# Side-chain swaps in a nanobody against a VbhA domain protein

The target is an antitoxin VbhA domain-containing protein from Planctomycetia.

Target sequence: MAPVAVSQHRQVLDRFLNPVRDILTPEVAQAIADLRADPITQQRIEDLADRHHEGQLSPDELAEYEALVNGANVMAVLQAKARSVLTRSKTP

Starting nanobody (VHH), numbered sequentially rather than by an antibody scheme: EVKLVESGGGLVQPGGSLRLSCAASGSKFILPIMGWYRQTPGKQRDLVADISNNGDTDYGDSVKGRFTISRDNTKNTVYLQMNSLKPEDTAVYYCYGLDAGLGDYWGQGTQVTVSS

A model of the two together, with the target as the first chain:
């Protein structure tokens, strides 16, 4: 089963999230960059991902997996923005 | 557990080119962000480039126009094509991957040396 790229529109997320860079202090940016899901959620993500790879998710589990993927993508973009504040890397 | 393995570093003359590769193993997730940082002795790691799973890129100012990042999501692998290399590009290059619910991951680093 091919990977699902459902919420892979980083360009749209960038338009919404770029202003966050202007308000982050280094301390808050570091805290954002360090955010992690709790261990139970981490284990759930890994289980769903394994079973998704094998085509073994129920419809409810597939919906949960897609929501987790969407959330992970949003969080990853936000964390990348926070890292740019910390490194002072700028791309116009 | 996700592991990142870099390859492709080495010694090259100024003006030369190298291509770095980094494969992520152990993840059933396409990592939302993969990329490269570099570090010279005594300094913090600096962003070289990153790329999202939909192909959007970000580059450090000093490498823009000379380096190109790309990825193959079917292999969970990121590549960095480094052209027009300068002595100031000499550094250890670290692959990184960001999985926003599970953490960030770093490779062991690969040395790139640009010297005549």
């Amino acid at each position: 089963m091919a990977p699902v790229a459902v919420s892979q529109h980083r360009q749209v997320l960038d338009r919404f999230l770029n202003p966050v860079r202007d308000i982050l202090t280094p301390e808050v940016a570091q805290a954002i960059a360090d955010l992690r899901a709790d261990p139970i959620t981490q284990q759930r993500i890994e289980d769903l991902a394994d079973r998704h790879h094998e085509g073994q998710l129920s419809p409810d589990e597939l919906a949960e997996y897609e929501a987790l993927v969407n959330g992970a993508n949003v969080m990853a973009v936000l964390q990348a923005k926070a890292r740019s504040v910390l490194t002072r890397s700028k791309t116009p | 557990e996700v592991k990142l393995v870099e390859s492709g570093g080495g010694l090259v003359q100024p003006g030369g080119s190298l291509r770095l590769s980094c494969a992520a193993s152990g993840s059933k997730f396409i990592l939302p962000i993969m990329g490269w940082y570099r570090q010279t002795p005594g300094k913090q790691r600096d962003l070289v480039a990153d790329i999202s799973n939909n192909g959007d890129t970000d580059y450090g100012d000093s490498v823009k126009g000379r380096f190109t990042i790309s990825r193959d999501n079917t292999k969970n692998t990121v590549y960095l094509q480094m052209n027009s290399l300068k002595p100031e590009d000499t550094a250890v290059y670290y692959c990184y991957g960001l999985d926003a619910g599970l953490g960030d991951y770093w490779g062991q680093g690969t040395q790139v040396t640009v010297s005549s």

All structures and binding effects described here are computed predictions, and none is an experimental measurement.

## p.Ala100Ile/p.Gly103Arg

Versus the starting nanobody, the p.Ala100Ile/p.Gly103Arg design is predicted to be by far the stronger binder. The start has no reliable placement on the target. With these CDR3 swaps, Ile100 nestles among the target's hydrophobic Ile45, Tyr65, Leu68 and Val69, while Arg103 lies against target Gln42 and forms a salt bridge with Glu46. Both plausibly help, though their shares cannot be separated. This design becomes the reference, the best so far, on which new swaps are made.

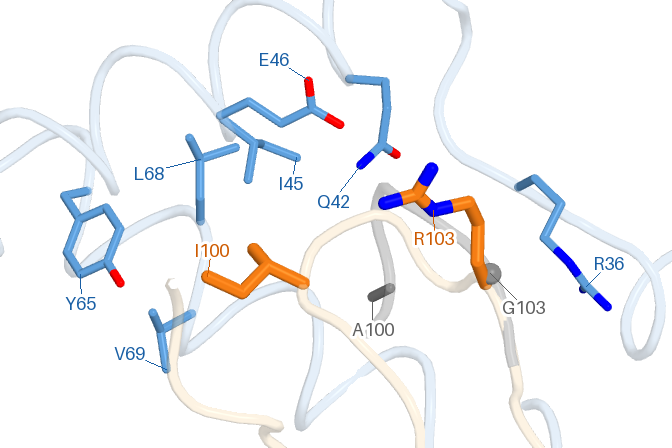
The p.Ala100Ile/p.Gly103Arg swaps near target Ile45, Glu46 and Tyr65, with the old binder laid onto the new pose (old side chains gray, new ones orange, target residues blue). These views use one predicted model apiece and draw its polar contacts as dashes; the text follows the consensus of the predictions, so the two can differ.

## p.Leu98Asn

The p.Leu98Asn design is modelled to bind far less tightly than the reference. In CDR3, Leu98 rests on target Ala76, whereas asparagine only grazes Ala76 and Gln79, and binder Ile100 loses target Tyr65. A polar amide probably covers alanine's methyl group poorly, and gains elsewhere do not compensate. Leucine stays.

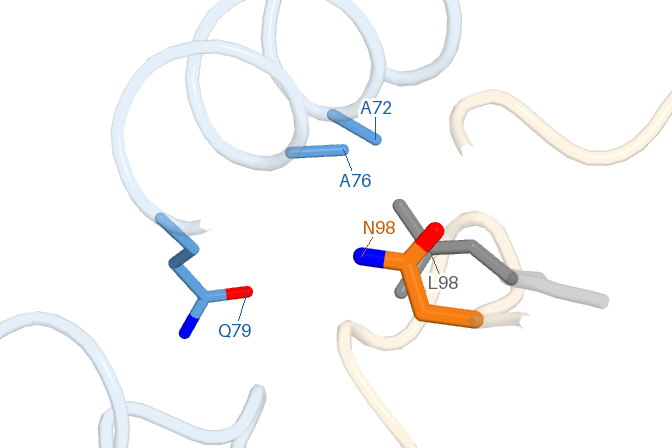
The p.Leu98Asn swap beside target Ala72, Ala76 and Gln79.

## p.Asp56Glu

Owing to p.Asp56Glu, the complex is predicted to strengthen. In CDR2, Asp56 contacts target Ser7 and Arg10 and hydrogen-bonds to His9; glutamate instead lies against Val6 and Arg10. Its extra methylene may suit valine while preserving a negative charge near arginine. Binder Phe29 and Ile33 also gain contacts, although binder Asn53 loses a hydrogen bond to target Asn73. This design becomes the reference.

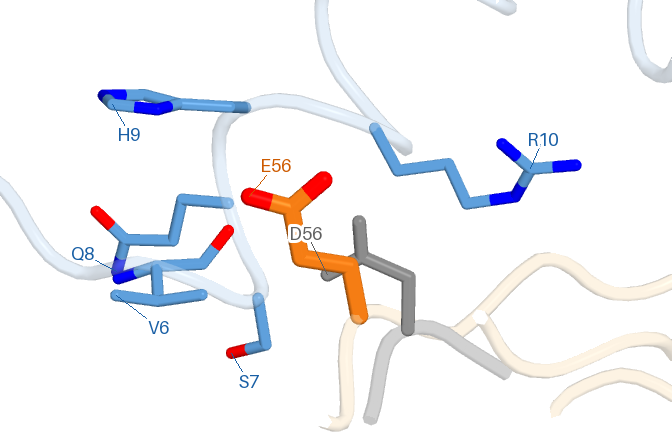
The p.Asp56Glu swap with target Val6, Ser7, His9 and Arg10.

## p.Leu98Arg/p.Ile100Val

The p.Leu98Arg/p.Ile100Val form is expected to grip the target far less tightly. No dependable binding arrangement remains. Arginine puts a charge where leucine covers target Ala76, and valine shortens the side chain that fills the hydrophobic patch around target Ile45. Either CDR3 swap could be responsible, and neither is kept.

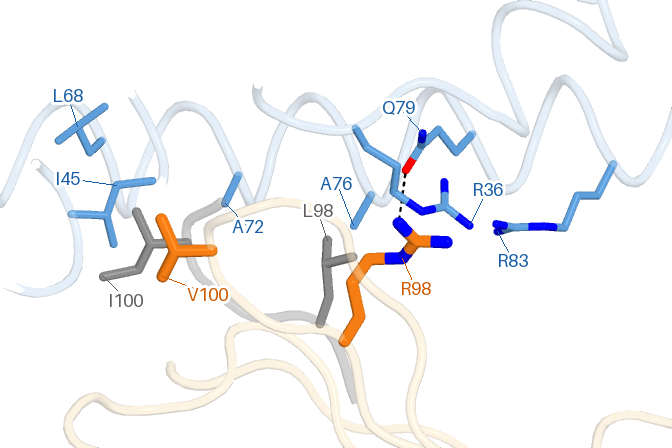
The p.Leu98Arg/p.Ile100Val swaps with target Ile45, Leu68, Ala72 and Ala76.

## p.Pro32Leu/p.Asp58Gln

Against the reference, p.Pro32Leu/p.Asp58Gln is predicted to be the stronger binder. In CDR2, Asp58 touches target Arg10 but also sits against the like-charged Asp14. Neutral glutamine keeps the Arg10 contact and presumably relieves the repulsion. In CDR1, Leu32 gives up proline's contact with target Ala72, and Phe29 loses contacts too. Charge relief is the more evident explanation, but the swaps arrive together, and both enter the reference.

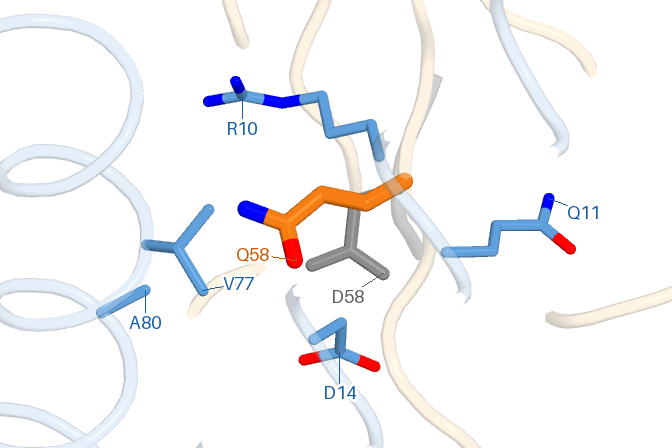
The p.Asp58Gln swap near target Arg10, Gln11 and Asp14.

## p.Tyr59Leu

The p.Tyr59Leu design is computed to bind about as tightly as the reference. This CDR2 tyrosine only brushes target Gln11, and leucine finds no consistent partner, so the ring appears dispensable. The salt bridge from binder Lys28 to target Asp50 also disappears without evident cost. The swap is not adopted.

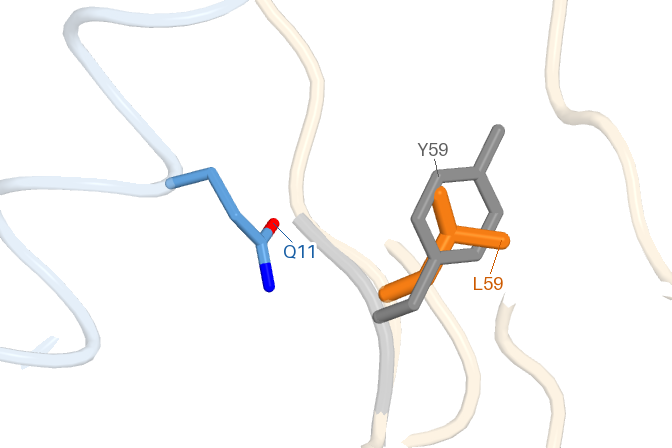
The p.Tyr59Leu swap beside target Gln11.

## p.Asp99Thr

With p.Asp99Thr, the modelled complex weakens greatly. Asp99 in CDR3 scarcely reaches target Ala72, and threonine makes no lasting contact, so direct contacts explain little. Aspartate may support the loop's shape: CDR1 contacts rearrange, with Lys28 and Ile33 losing partners as Phe29 and Leu32 gain them. Aspartate is retained.

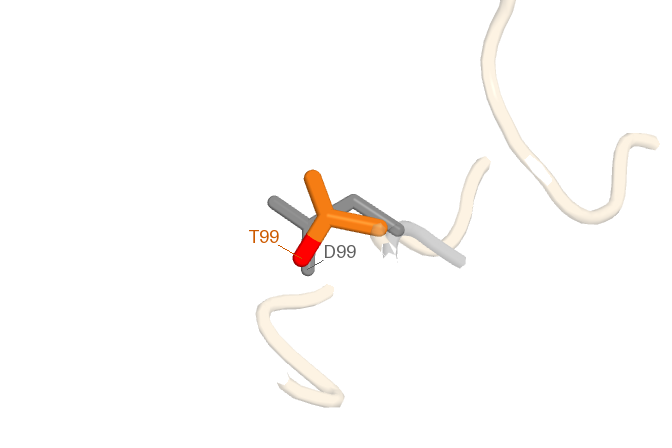
The p.Asp99Thr swap, with no target residue close enough to be drawn.

## p.Tyr96Phe

The p.Tyr96Phe form is predicted to grip the target about as tightly as the reference. At the base of CDR3, tyrosine skims target Gln79 and Arg83, and phenylalanine still skims Arg83. The hydroxyl seems to contribute little, and the reference is unchanged.

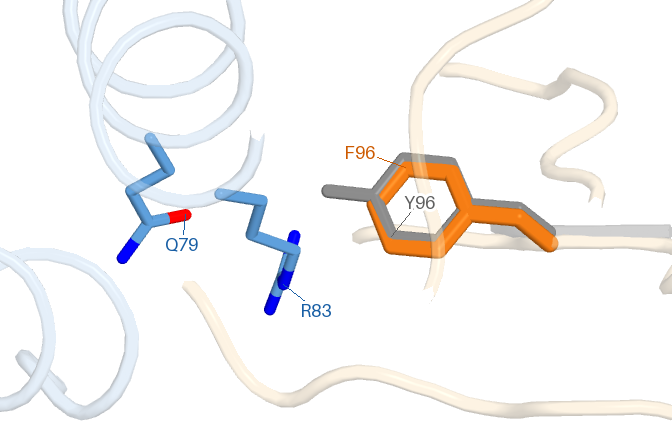
The p.Tyr96Phe swap near target Gln79 and Arg83.

## p.Ser52Thr/p.Gln58Asp

Versus the reference, p.Ser52Thr/p.Gln58Asp is expected to be the weaker binder. In CDR2, Thr52 settles against target Arg10, which serine only grazes. Position 58, however, loses its Arg10 contact and returns a negative charge to the vicinity of target Asp14. This fits the repulsion inferred earlier, although threonine may share the blame. Both swaps are dropped.

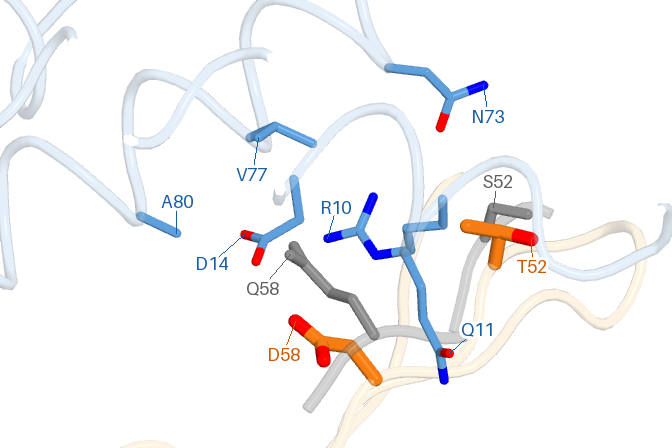
The p.Ser52Thr/p.Gln58Asp swaps with target Arg10, Asp14 and Asn73.

## p.Gln58Asp/p.Gly101Phe

The p.Gln58Asp/p.Gly101Phe design is predicted to bind far less tightly than the reference. It cannot be placed reliably and is discarded. In the reference, the CDR3 backbone at Gly101 hydrogen-bonds to target Gln42 and the backbone of Ala37. A phenyl ring may obstruct this close approach, adding to any repulsion between binder Asp58 and target Asp14.

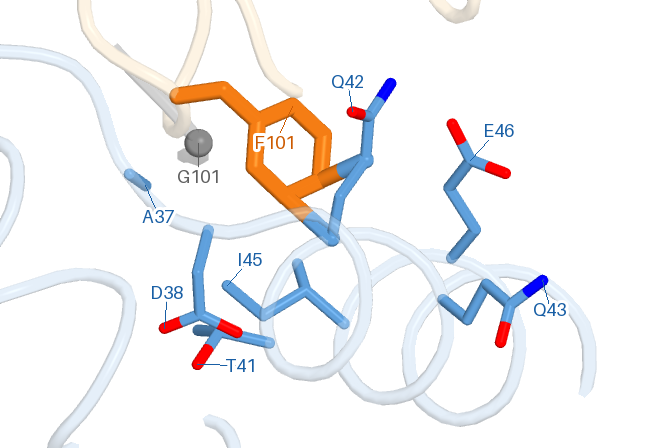
The p.Gly101Phe swap with target Ala37, Gln42 and Ile45.

## p.Ile33Val/p.Arg103Ser

Owing to p.Ile33Val/p.Arg103Ser, the computed complex weakens. Ile33 in CDR1 presses on target Asn73 and Ala76, which the shorter valine hardly reaches. In CDR3, Ser103 hydrogen-bonds to target Gln42 but forfeits the salt bridge with Glu46. Either loss could matter, and neither swap is carried forward.

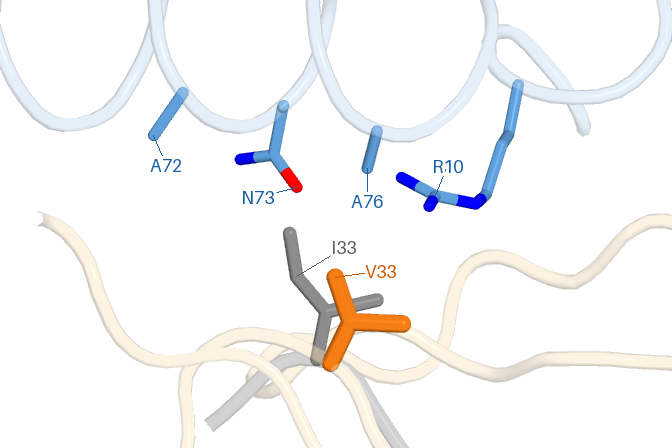
The p.Ile33Val swap near target Arg10, Asn73 and Ala76.

## p.Leu31Trp/p.Gly101Arg

The p.Leu31Trp/p.Gly101Arg form is modelled to grip much less tightly. In CDR1, tryptophan loses leucine's faint contacts with target Ala49 and Tyr65. Binder Arg101 keeps the backbone bond to target Ala37 and leans on Gln42 and Ile45, but the hydrogen bond to Gln42 vanishes. Framework Lys43 and Gln44 also release target Thr87. Added bulk at either position may disturb the nanobody's seating, and the reference stands.

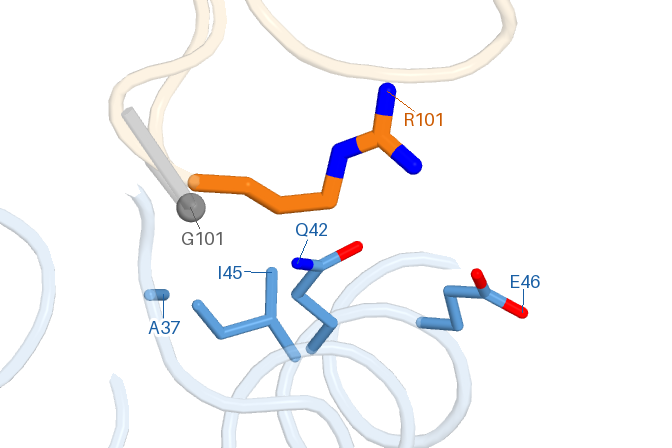
The p.Gly101Arg swap among target Ala37, Gln42, Ile45 and Glu46.

## p.Leu102Phe/p.Asp104Glu

Compared with the reference, p.Leu102Phe/p.Asp104Glu is predicted to be much the weaker binder. In CDR3, Phe102 retains leucine's contacts with target Arg36, Ala72 and Met75, but loses Leu35 and the backbone hydrogen bond to Arg36. Binder Glu104 preserves the salt bridges to target Arg36 and Arg83, while some framework contacts with target Thr87 are lost. The larger side chains may fit poorly despite their similar chemistry. Neither is kept.

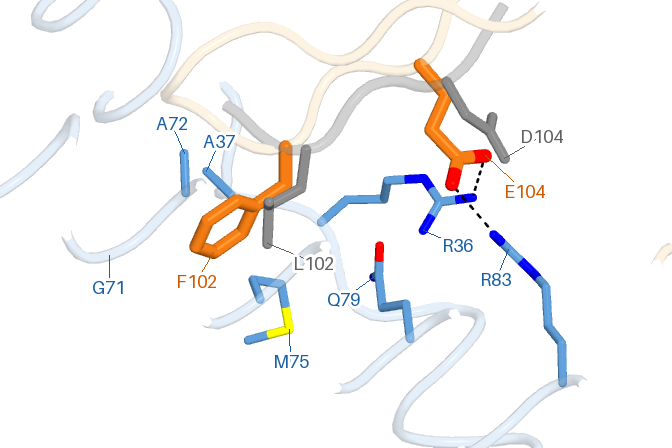
The p.Leu102Phe/p.Asp104Glu swaps with target Arg36, Met75 and Arg83.

## p.Gly55Ala

The p.Gly55Ala design is expected to bind about as tightly as the reference. Either residue at this CDR2 position makes only glancing contact with target Val6, suggesting room for a methyl group but no use for it. Glycine remains.

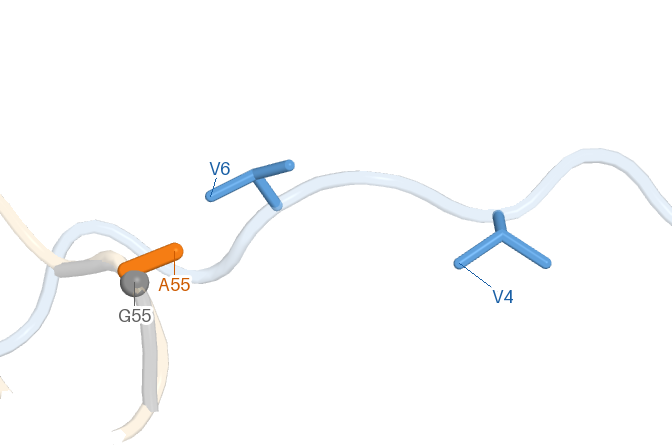
The p.Gly55Ala swap near target Val4 and Val6.

## p.Tyr59Glu/p.Leu98Ile

With p.Tyr59Glu/p.Leu98Ile, the complex is predicted to weaken. Binder Glu59 gains a hydrogen bond to target Gln11, but binder Ile98 keeps only marginal contact with target Ala76. The nanobody shifts, and its Ile33 leaves target Asn73 and Ala76. Isoleucine branches nearer the backbone than leucine and may fit less well, although its effect is not isolated. Both swaps are set aside.

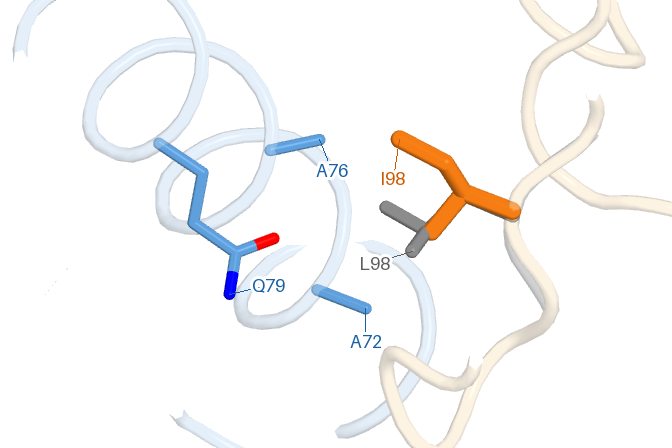
The p.Leu98Ile swap beside target Ala72, Ala76 and Gln79.

## p.Asn53Phe/p.Leu102Ser

The p.Asn53Phe/p.Leu102Ser form is computed to grip far less tightly. No credible placement emerges, and the design is discarded. In CDR2, phenylalanine cannot supply the hydrogen bond to target Asn73 that Asn53 again makes in the current reference. In CDR3, serine is probably too small and polar to replace leucine against target Leu35, Ala72 and Met75.

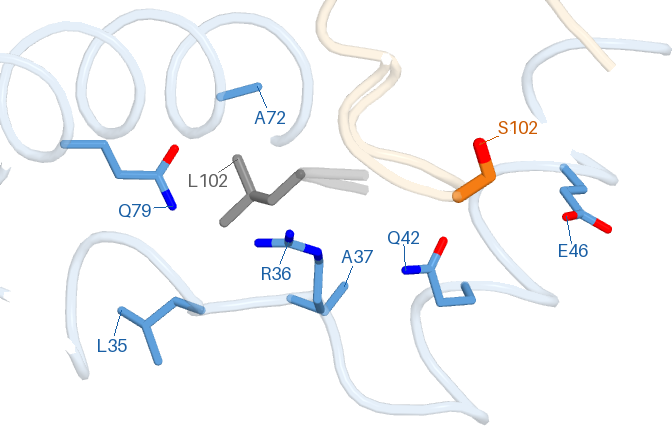
The p.Leu102Ser swap near target Leu35, Arg36 and Ala72, with the variant laid onto the earlier design's pose.

## p.Asp50Arg

Versus the reference, p.Asp50Arg is predicted to be the weaker binder. The binder's Asp50, in CDR2, forms a salt bridge with target Arg10; arginine abandons it and lies against target Ala76. Binder Gln58 also trades its Arg10 contact for a hydrogen bond to target Asp14. The lost charge pairing is the likely cost, and aspartate stays.

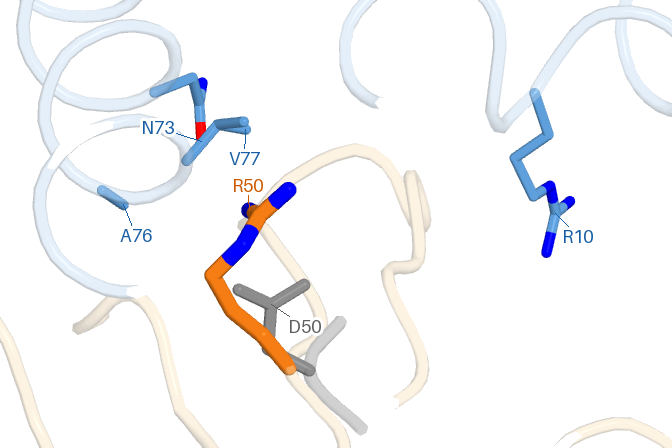
The p.Asp50Arg swap with target Arg10, Asn73 and Ala76.

## The combined swaps and what the target favors

The best design overall carries p.Pro32Leu/p.Asp56Glu/p.Asp58Gln/p.Ala100Ile/p.Gly103Arg. It is predicted to bind far better than the start, through a confidently modelled interface.

Final sequence: EVKLVESGGGLVQPGGSLRLSCAASGSKFILLIMGWYRQTPGKQRDLVADISNNGETQYGDSVKGRFTISRDNTKNTVYLQMNSLKPEDTAVYYCYGLDIGLRDYWGQGTQVTVSS

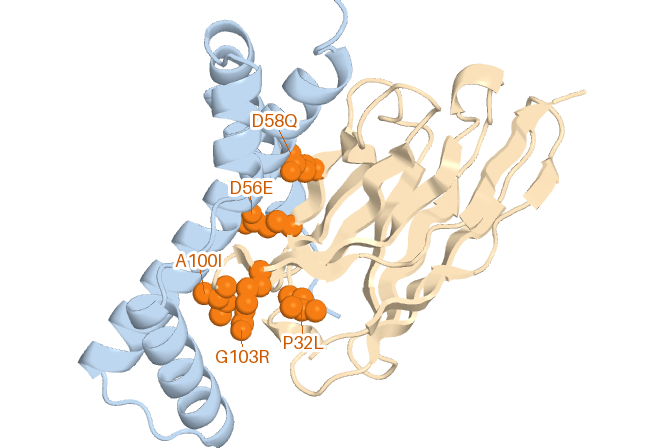
The whole final complex, with the target pale blue, the binder pale orange and side chains that differ from the start as orange spheres.

The predictions favor a CDR3 that combines closely fitted aliphatic side chains with complementary charges. Leu98 covers target Ala76, Ile100 occupies the patch of target Ile45, Tyr65, Leu68 and Val69, and Leu102 lies against target Leu35, Arg36, Ala72 and Met75. Gly101 supplies backbone hydrogen bonds, while Arg103 pairs with target Glu46 and Asp104 with target Arg36 and Arg83. Binder Asp99 is favored despite making little contact.

Around target Arg10, the preferred binder has acidic residues at 50 and 56 but neutral glutamine at 58, next to target Asp14. Binder Ile33 and Asn53 engage target Asn73, and the framework adds contacts with target Ala80, Arg83, Leu86 and Thr87. The single swaps at binder positions 55, 59 and 96 make little difference.

The predictions argue against asparagine at 98, threonine at 99 and charge reversal at 50. With less certainty, because the evidence comes from paired swaps, they also disfavor aspartate at 58, bulk at 101, shorter side chains at 33, 100 and 103, and the other replacements tried for the leucines at 98 and 102.